# Minibinder design against Legionella pneumophila Cas1

The target is the CRISPR-associated endonuclease Cas1 from Legionella pneumophila.

Target sequence: MKHLTLSEQGSSCKLQGERILVFNKDHMVFEGTLNRLKTISIAKQGVTLTSNLLVACAMRGIQIFILDYSGKAVCSLQGGLHRTAKVRENQFKYIYTKEASNMAARFILAKIKNQSAVLKYFAKAKNRPENEKIILHTASQKIAGIVSNITETNWIKLQDWRFTLLGFEGSAAKIYPRNFKMLSF

Starting binder: MIVFHDDDDILEASIEGNELVLNFKDGTVRARLEDGRLKILGNVSEKHRLIALHYHAMHPEVAEELAARQ

The predicted pose of the binder on its target:
């Protein structure tokens, strides 16, 4: 998603079709589409916006922030039609800490290691047909490959580390339940 | 100045001690609160400074956590 910050005093913002036009001293200083625009921030005095632009932003769920001289947000405009369920403060706290990403990765790693170990255990069960032993061993090795990928991932560098970690867990879960169905007596 | 940026321009965001840390492809910005204002530390491009101020303004839970660590 895109963000536009207006830090030029006396800018004038207009809507033209699906585009925002920004002028300063009668010169166009920016033109862009409203598509994928998430926020417009006004960081200087004397900025004007047309009501048509405000309505278009509201209809698209584009938030408009007004920042004071120190860069602090003093107010915002949001459209009444755009309702995002935001599960926000708790997720943001550990998304934005390096320690939280490493701790979550270690927890999921322990779970996936245990899933691999369970498959190895059932593969060694007495009276297991050889084709089932091979399938269970292969699945255990695939899950062990996911363990290596988690261990080698730089979780501190990922902005969306939670989504990536959930993807690894989901991949292991798809392998694990499928092979258990094959083991039902 | 007009800044037009993507969420993905911030490769990583974290709080280290009492500092907000933003990693970009072409640099790292560190900031802390001084007298209730976000102060950008060191020599930083105006673009990165405005993105850091915007990030702090857009994430009140980050701003609250940073304030709590003073």
């Amino acid at each position: 998603m895109k963000h536009l910050t207006l830090s030029e005093q006396g800018s004038s913002c207009k809507l033209q079709g699906e585009r925002i036009l920004v002028f300063n001293k009668d010169h166009m200083v920016f033109e862009g589409t409203l598509n994928r625009l998430k926020t417009i921030s006004i960081a200087k005095q004397g900025v004007t916006l047309t009501s048509n632009l405000l309505v278009a932003c509201a209809m698209r769920g584009i938030q408009i922030f007004i920042l004071d001289y120190s860069g602090k947000a003093v107010c915002s405009l949001q459209g009444g039609l755009h309702r995002t369920a935001k599960v926000r403060e708790n997720q943001f706290k550990y998304i934005y800490t390096k320690e939280a990403s490493n701790m979550a990765a270690r927890f999921i790693l322990a779970k996936i290691k245990n899933q691999s170990a369970v498959l190895k255990y059932f593969a060694k069960a007495k009276n297991r047909p050889e084709n089932e032993k091979i399938i269970l061993h292969t699945a255990s090795q695939k899950i062990a490959g996911i363990v290596s990928n988690i261990t080698e991932t730089n979780w501190i560098k990922l902005q969306d580390w939670r989504f990536t970690l959930l993807g690894f867990e989901g991949s292991a879960a798809k392998i694990y339940p499928r092979n258990f169905k094959m083991l039902s007596f | 100045m007009i800044v037009f940026h993507d969420d993905d321009d911030i490769l990583e965001a974290s709080i280290e001690g009492n500092e907000l840390v933003l990693n970009f492809k072409d640099g790292t910005v560190r900031a802390r609160l001084e007298d209730g204002r976000l102060k950008i530390l060191g020599n930083v491009s105006e673009k990165h400074r405005l993105i850091a101020l915007h990030y702090h303004a857009m994430h009140p839970e980050v701003a609250e956590e940073l304030a709590a660590r003073q």

All structures and binding outcomes here are computed by a model, and none has been measured.

## 1. F4R, H5M, V62L, E65A

These four replacements render the binder far less sticky in the prediction, and no reliable pose emerges. In the starting baseline, binder F4 rests against target K2, L4 and F30, while binder H5 pairs backbones with target H3. Binder V62 and E65 make no lasting contact. The strand replacements are therefore the likelier cause, particularly an arginine facing a lysine and two hydrophobic residues.

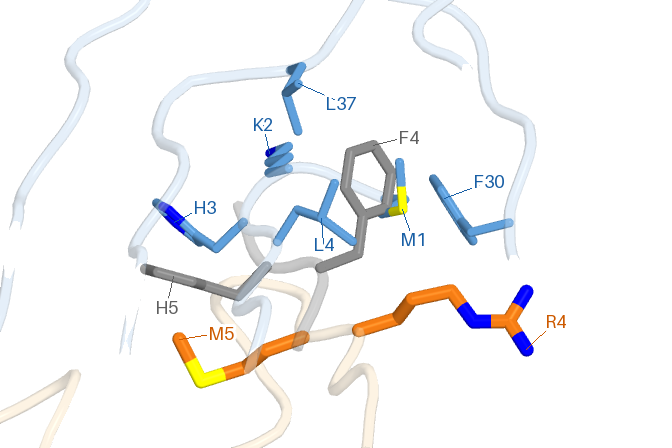
F4R and H5M near target K2, H3, L4 and F30, with old side chains gray, new ones orange and target residues blue. The close-ups each come from a single predicted structure, whose polar contacts are dashed; some don't hold up in repeat predictions, and the text doesn't count them.

## 2. E12A, Y55L

Put simply, E12A with Y55L makes the binder stick less tightly in the model, and its placement becomes uncertain. Neither original residue touches the target consistently, so contacts do not explain the loss. The baseline stays.

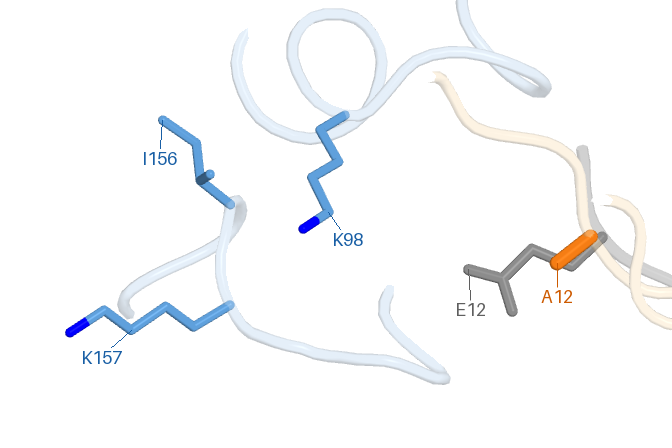
E12A with target K98, I156 and K157.

## 3. A57L

The model says A57L strengthens the interface. Binder A57, in the first helix, only grazes target L67, G71 and A73. Leucine packs against target F65 and A73, and binder L50 gains contact with target T5. The longer side chain probably fills hydrophobic space that alanine leaves open. This design becomes the baseline.

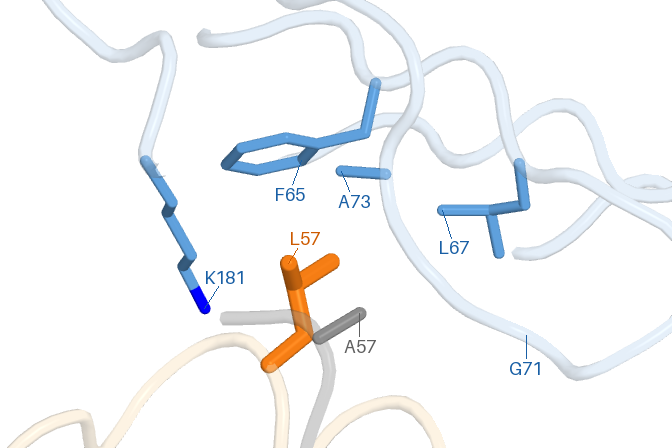
A57L with target F65, L67, G71 and A73.

## 4. H5F, G36W, R37Q, L50I

The model output for this set is severely impaired binding. Binder R37 in the baseline forms a salt bridge with target D68 and a hydrogen bond to target S70. Glutamine loses both, though it still touches S70. Binder F5 and I50 keep their predecessors' contacts, and W36 hardly reaches target K72. The lost polar bonds may matter, as may the loss of histidine at binder position 5.

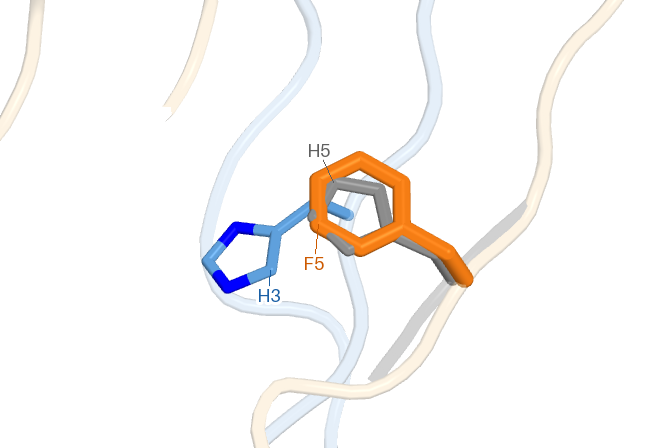
H5F beside target H3, with the old binder laid onto the new pose.

## 5. H5Y, L53W

Assuming the binder acquires H5Y and L53W, the complex is expected to be much less stable. Binder Y5 retains the backbone pairing and packing with target H3. On the first helix, binder W53 extends leucine's contact with target G71 to S70 and hydrogen-bonds to the S70 backbone. These preserved and added contacts do not account for the drop.

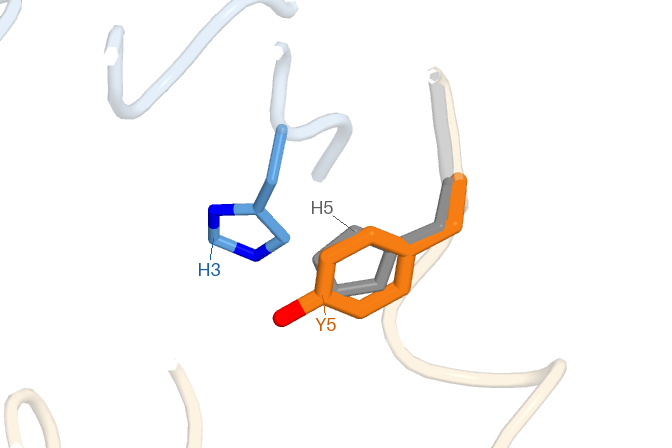
H5Y beside target H3, with the old binder superimposed on the new pose.

## 6. H5Y, P60K

Per the model, H5Y with P60K sharply lowers affinity. Binder Y5 still pairs with target H3, and binder position 60 stays off the interface. The pose shifts, however: binder I2 loses target V22 and binder L50 loses target T5, while binder H54 gains packing against target T39. Every variant lacking H5 has fared badly, which suggests that histidine suits this site, although it is never replaced alone.

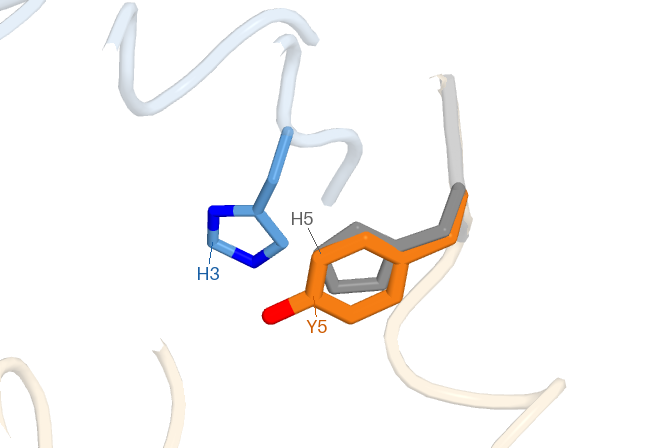
H5Y and target H3, with the old binder overlaid on the new pose.

## 7. F4Y, L53W, H54N, H59R

This combination renders the binder stickier in the prediction and becomes the baseline. Binder Y4 keeps the aromatic packing against target K2, L4 and F30, and binder W53 covers target S70 as well as G71. Binder N54 hydrogen-bonds to both target H3 and T39, where histidine bonds only to T39, plausibly because an amide can donate and accept at once. Binder R59 has no persistent contact.

Elsewhere, binder L57 gains target L67 and binder M58 gains target K38, while binder I2 loses target V22. No single replacement can take the credit, but W53 is evidently tolerated, which points to H5Y as the problem in step 5.

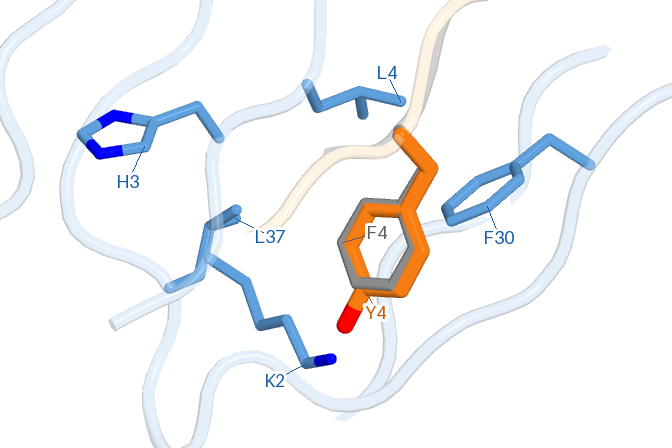
F4Y with target K2, H3, L4, F30 and L37.

## 8. M1E, D6L, E46K, L57V

In short, these replacements make the modelled binder stick far less tightly, with no dependable pose. Leucine cannot make binder D6's salt bridge to target K2, and valine probably falls short of target F65 and L67, which binder L57 reaches. Binder M1, backbone-paired with target S7, and binder E46, hydrogen-bonded to the same serine, change too, so the cause cannot be narrowed down.

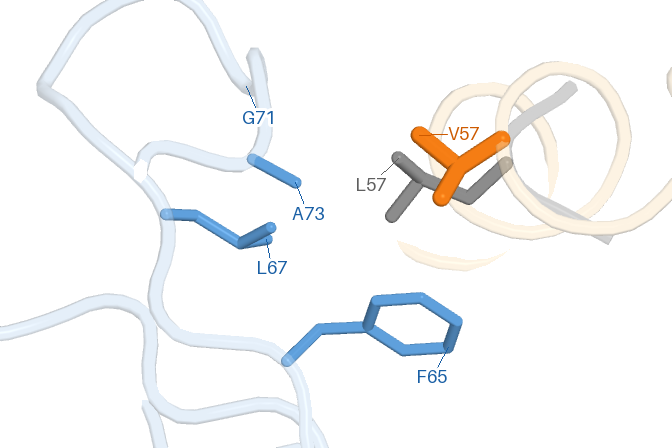
L57V with target F65, L67, G71 and A73, the variant laid onto the earlier pose.

## 9. W53Y

The model says W53Y leaves the interface about as strong as before. Tyrosine covers the same target S70 and G71 and adds a hydrogen bond to the S70 backbone. Binder I2 regains target V22, but binder L57 loses target L67. Either aromatic ring seems able to lie against this loop, and the baseline keeps W53.

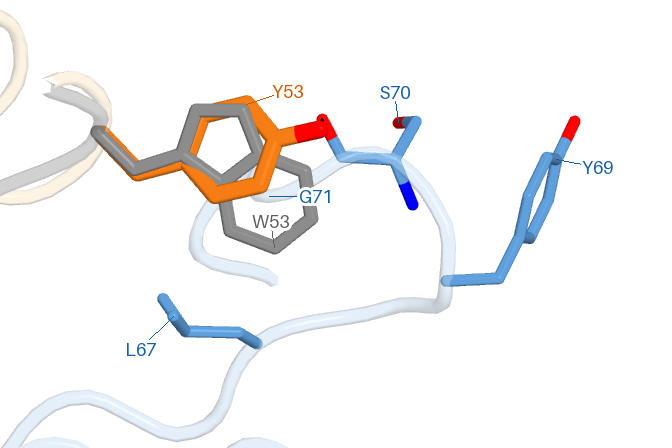
W53Y with target L67, Y69, S70 and G71.

## 10. V3I, Y4R, D7E, L50K

The model output here is greatly impaired binding, without a trustworthy pose. In the baseline, binder V3 and D7 pair backbones with target T5 and M1, D7 also hydrogen-bonds to target H3, and binder L50 leans on T5. The replacements disturb this whole stretch. As in step 1, arginine displaces the ring at binder position 4, and repulsion from target K2 may contribute.

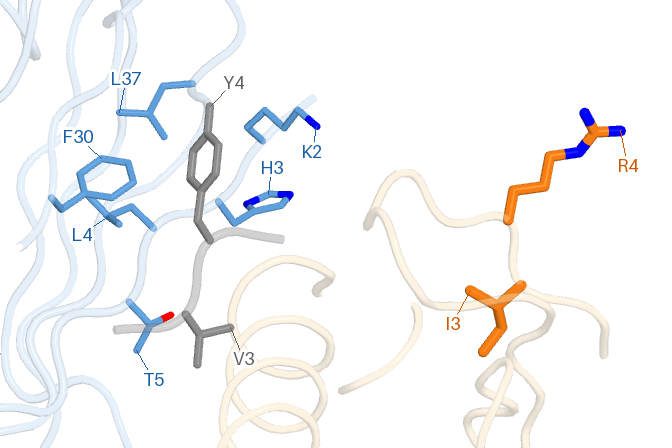
Y4R and V3I with target K2, H3, L4, T5 and F30, the variant laid onto the earlier pose.

## 11. Y4E, V21I, W53L, N54L

If the binder acquires these replacements, the predicted complex is far less stable, and the pose moves. Binder E4 loses target L4, and binder L53 loses target S70. Binder L54 touches target H3 and F65 but cannot make asparagine's hydrogen bonds, while binder position 21 remains out of contact. Packing by binder D6, L57 and M58 also thins. Glutamate could complement target K2, yet in this combination it does not appear to make up for the ring.

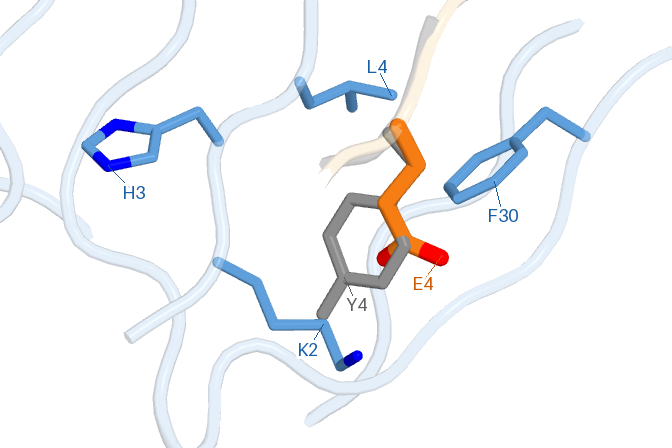
Y4E with target K2, H3, L4 and F30, the old binder laid onto the new pose.

## 12. I2Y, D6Y, N54G, M58K

Per the model, this set lowers affinity drastically and leaves the pose unresolved. It removes both binder D6's salt bridge to target K2 and binder N54's hydrogen bonds. Tyrosine may crowd the space binder I2 occupies among target L6, V29 and F30, and binder K58 would bring positive charge near target K38. Any of these could contribute.

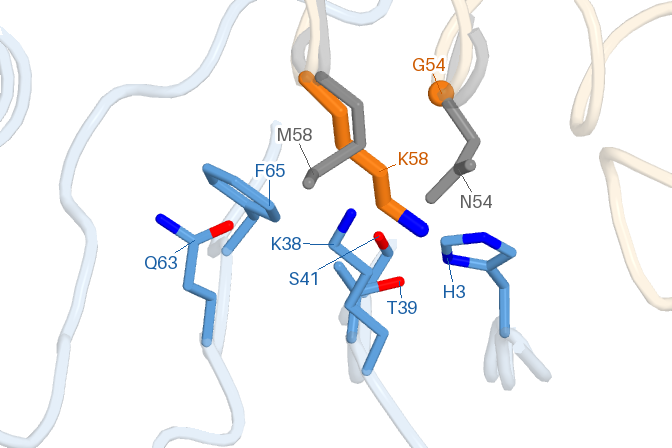
M58K and N54G with target H3, K38, T39 and F65, the variant laid onto the earlier pose.

## 13. D6S, R37L, E46D, N54S

Together these replacements render the binder much less sticky in the prediction. Binder S6 still touches target K2 but forms no salt bridge. The shorter binder D46 loses the hydrogen bond to target S7, and binder S54 only brushes target H3 and T39. Binder L37 adds packing against target K72, apparently too little to offset the lost polar interactions.

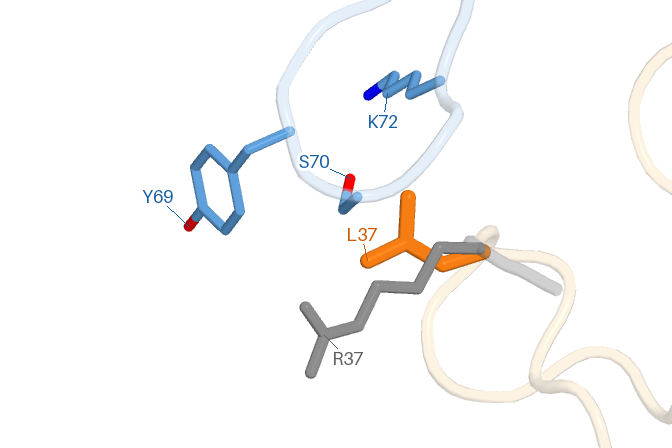
R37L with target Y69, S70 and K72.

## 14. M58A, P60K

Put simply, M58A with P60K makes the binder stick more tightly in the model, and the pair joins the baseline. Binder M58 packs against target K38, T39, Q63 and F65, whereas alanine makes only glancing contact and binder K60 makes no steady contact. However, binder N54 gains a hydrogen bond to target S41, binder L50 reaches target S7, and binder D7 packs against target M1. Less bulk may let the helix settle better, though an indirect effect of P60K is also possible.

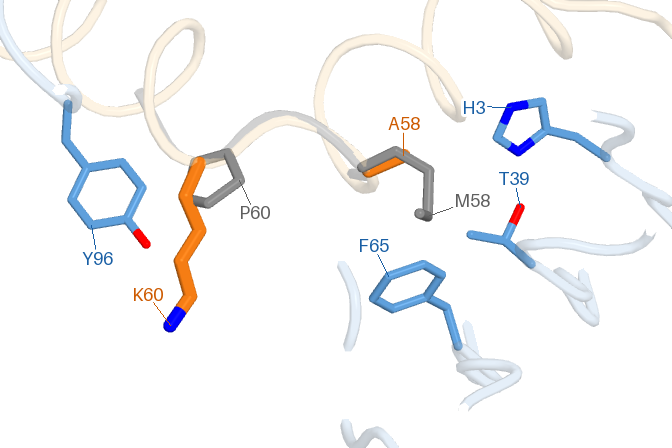
M58A and P60K with target H3, T39, F65 and Y96, the old binder laid onto the new pose.

## 15. L57R

The model says L57R weakens the interface. Arginine keeps the packing against target F65 and L67 and hydrogen-bonds to target S41 and the G71 backbone, while binder R37 bonds to target D68 and S70. But position 57 loses target A73, binder N54 loses its bond to target S41, and binder L50 loses target S7. The cost of placing a charge in this hydrophobic patch may outweigh the new bonds. The baseline keeps L57.

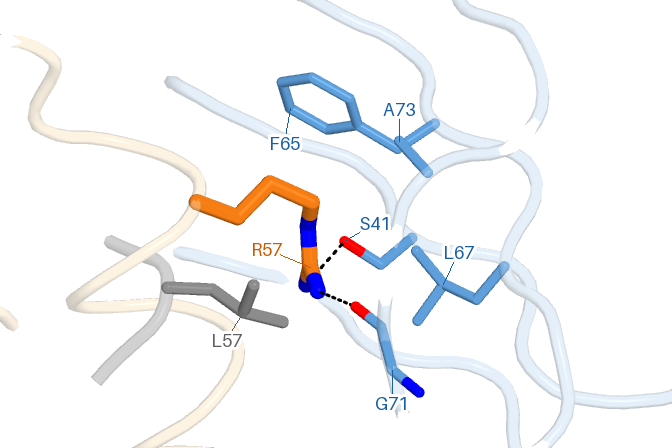
L57R with target S41, F65, L67, G71 and A73.

## Final design

The best design is the step 14 baseline, carrying F4Y, L53W, H54N, A57L, M58A, H59R and P60K. It is predicted to bind far better than the starting binder, with a confidently modelled interface.

Final sequence: MIVYHDDDDILEASIEGNELVLNFKDGTVRARLEDGRLKILGNVSEKHRLIAWNYHLARKEVAEELAARQ

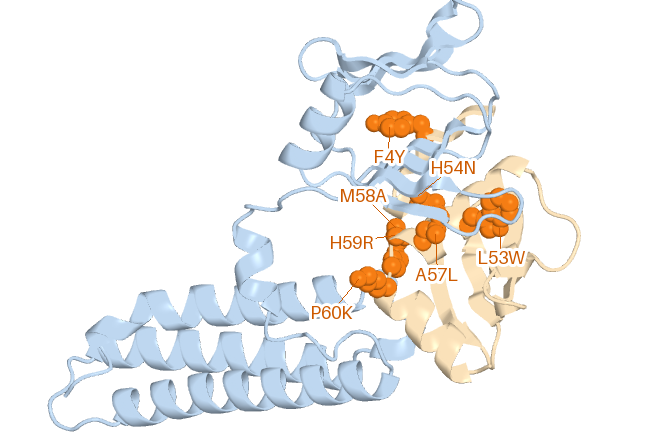
The final complex, with the target pale blue, the binder pale orange and side chains that differ from the start as orange spheres.

## What this target favors

The predictions favor a binder strand running antiparallel to the target's N-terminus, with binder M1, V3, H5 and D7 pairing backbones with target S7, T5, H3 and M1. Its preferred side chains are an aliphatic at position 2 for target L6, V29 and F30, an aromatic at 4 for target L4 and F30, histidine at 5, and aspartate at 6 for target K2.

On the binder's helix, they favor leucine at 50 against target T5 and S7, tryptophan or tyrosine at 53 over target S70 and G71, and asparagine at 54 bonding to target H3, T39 and S41. Leucine at 57, against target F65, L67 and A73, has the clearest support, beating both alanine and arginine in single replacements. Alanine suffices at 58, and binder R37 stays against target S70.

The predictions argue against charge at binder positions 4 and 57, replacing binder H5, and giving up the polar bonds of binder D6 and N54. Except at position 57, these cautions rest on combined replacements and are less certain.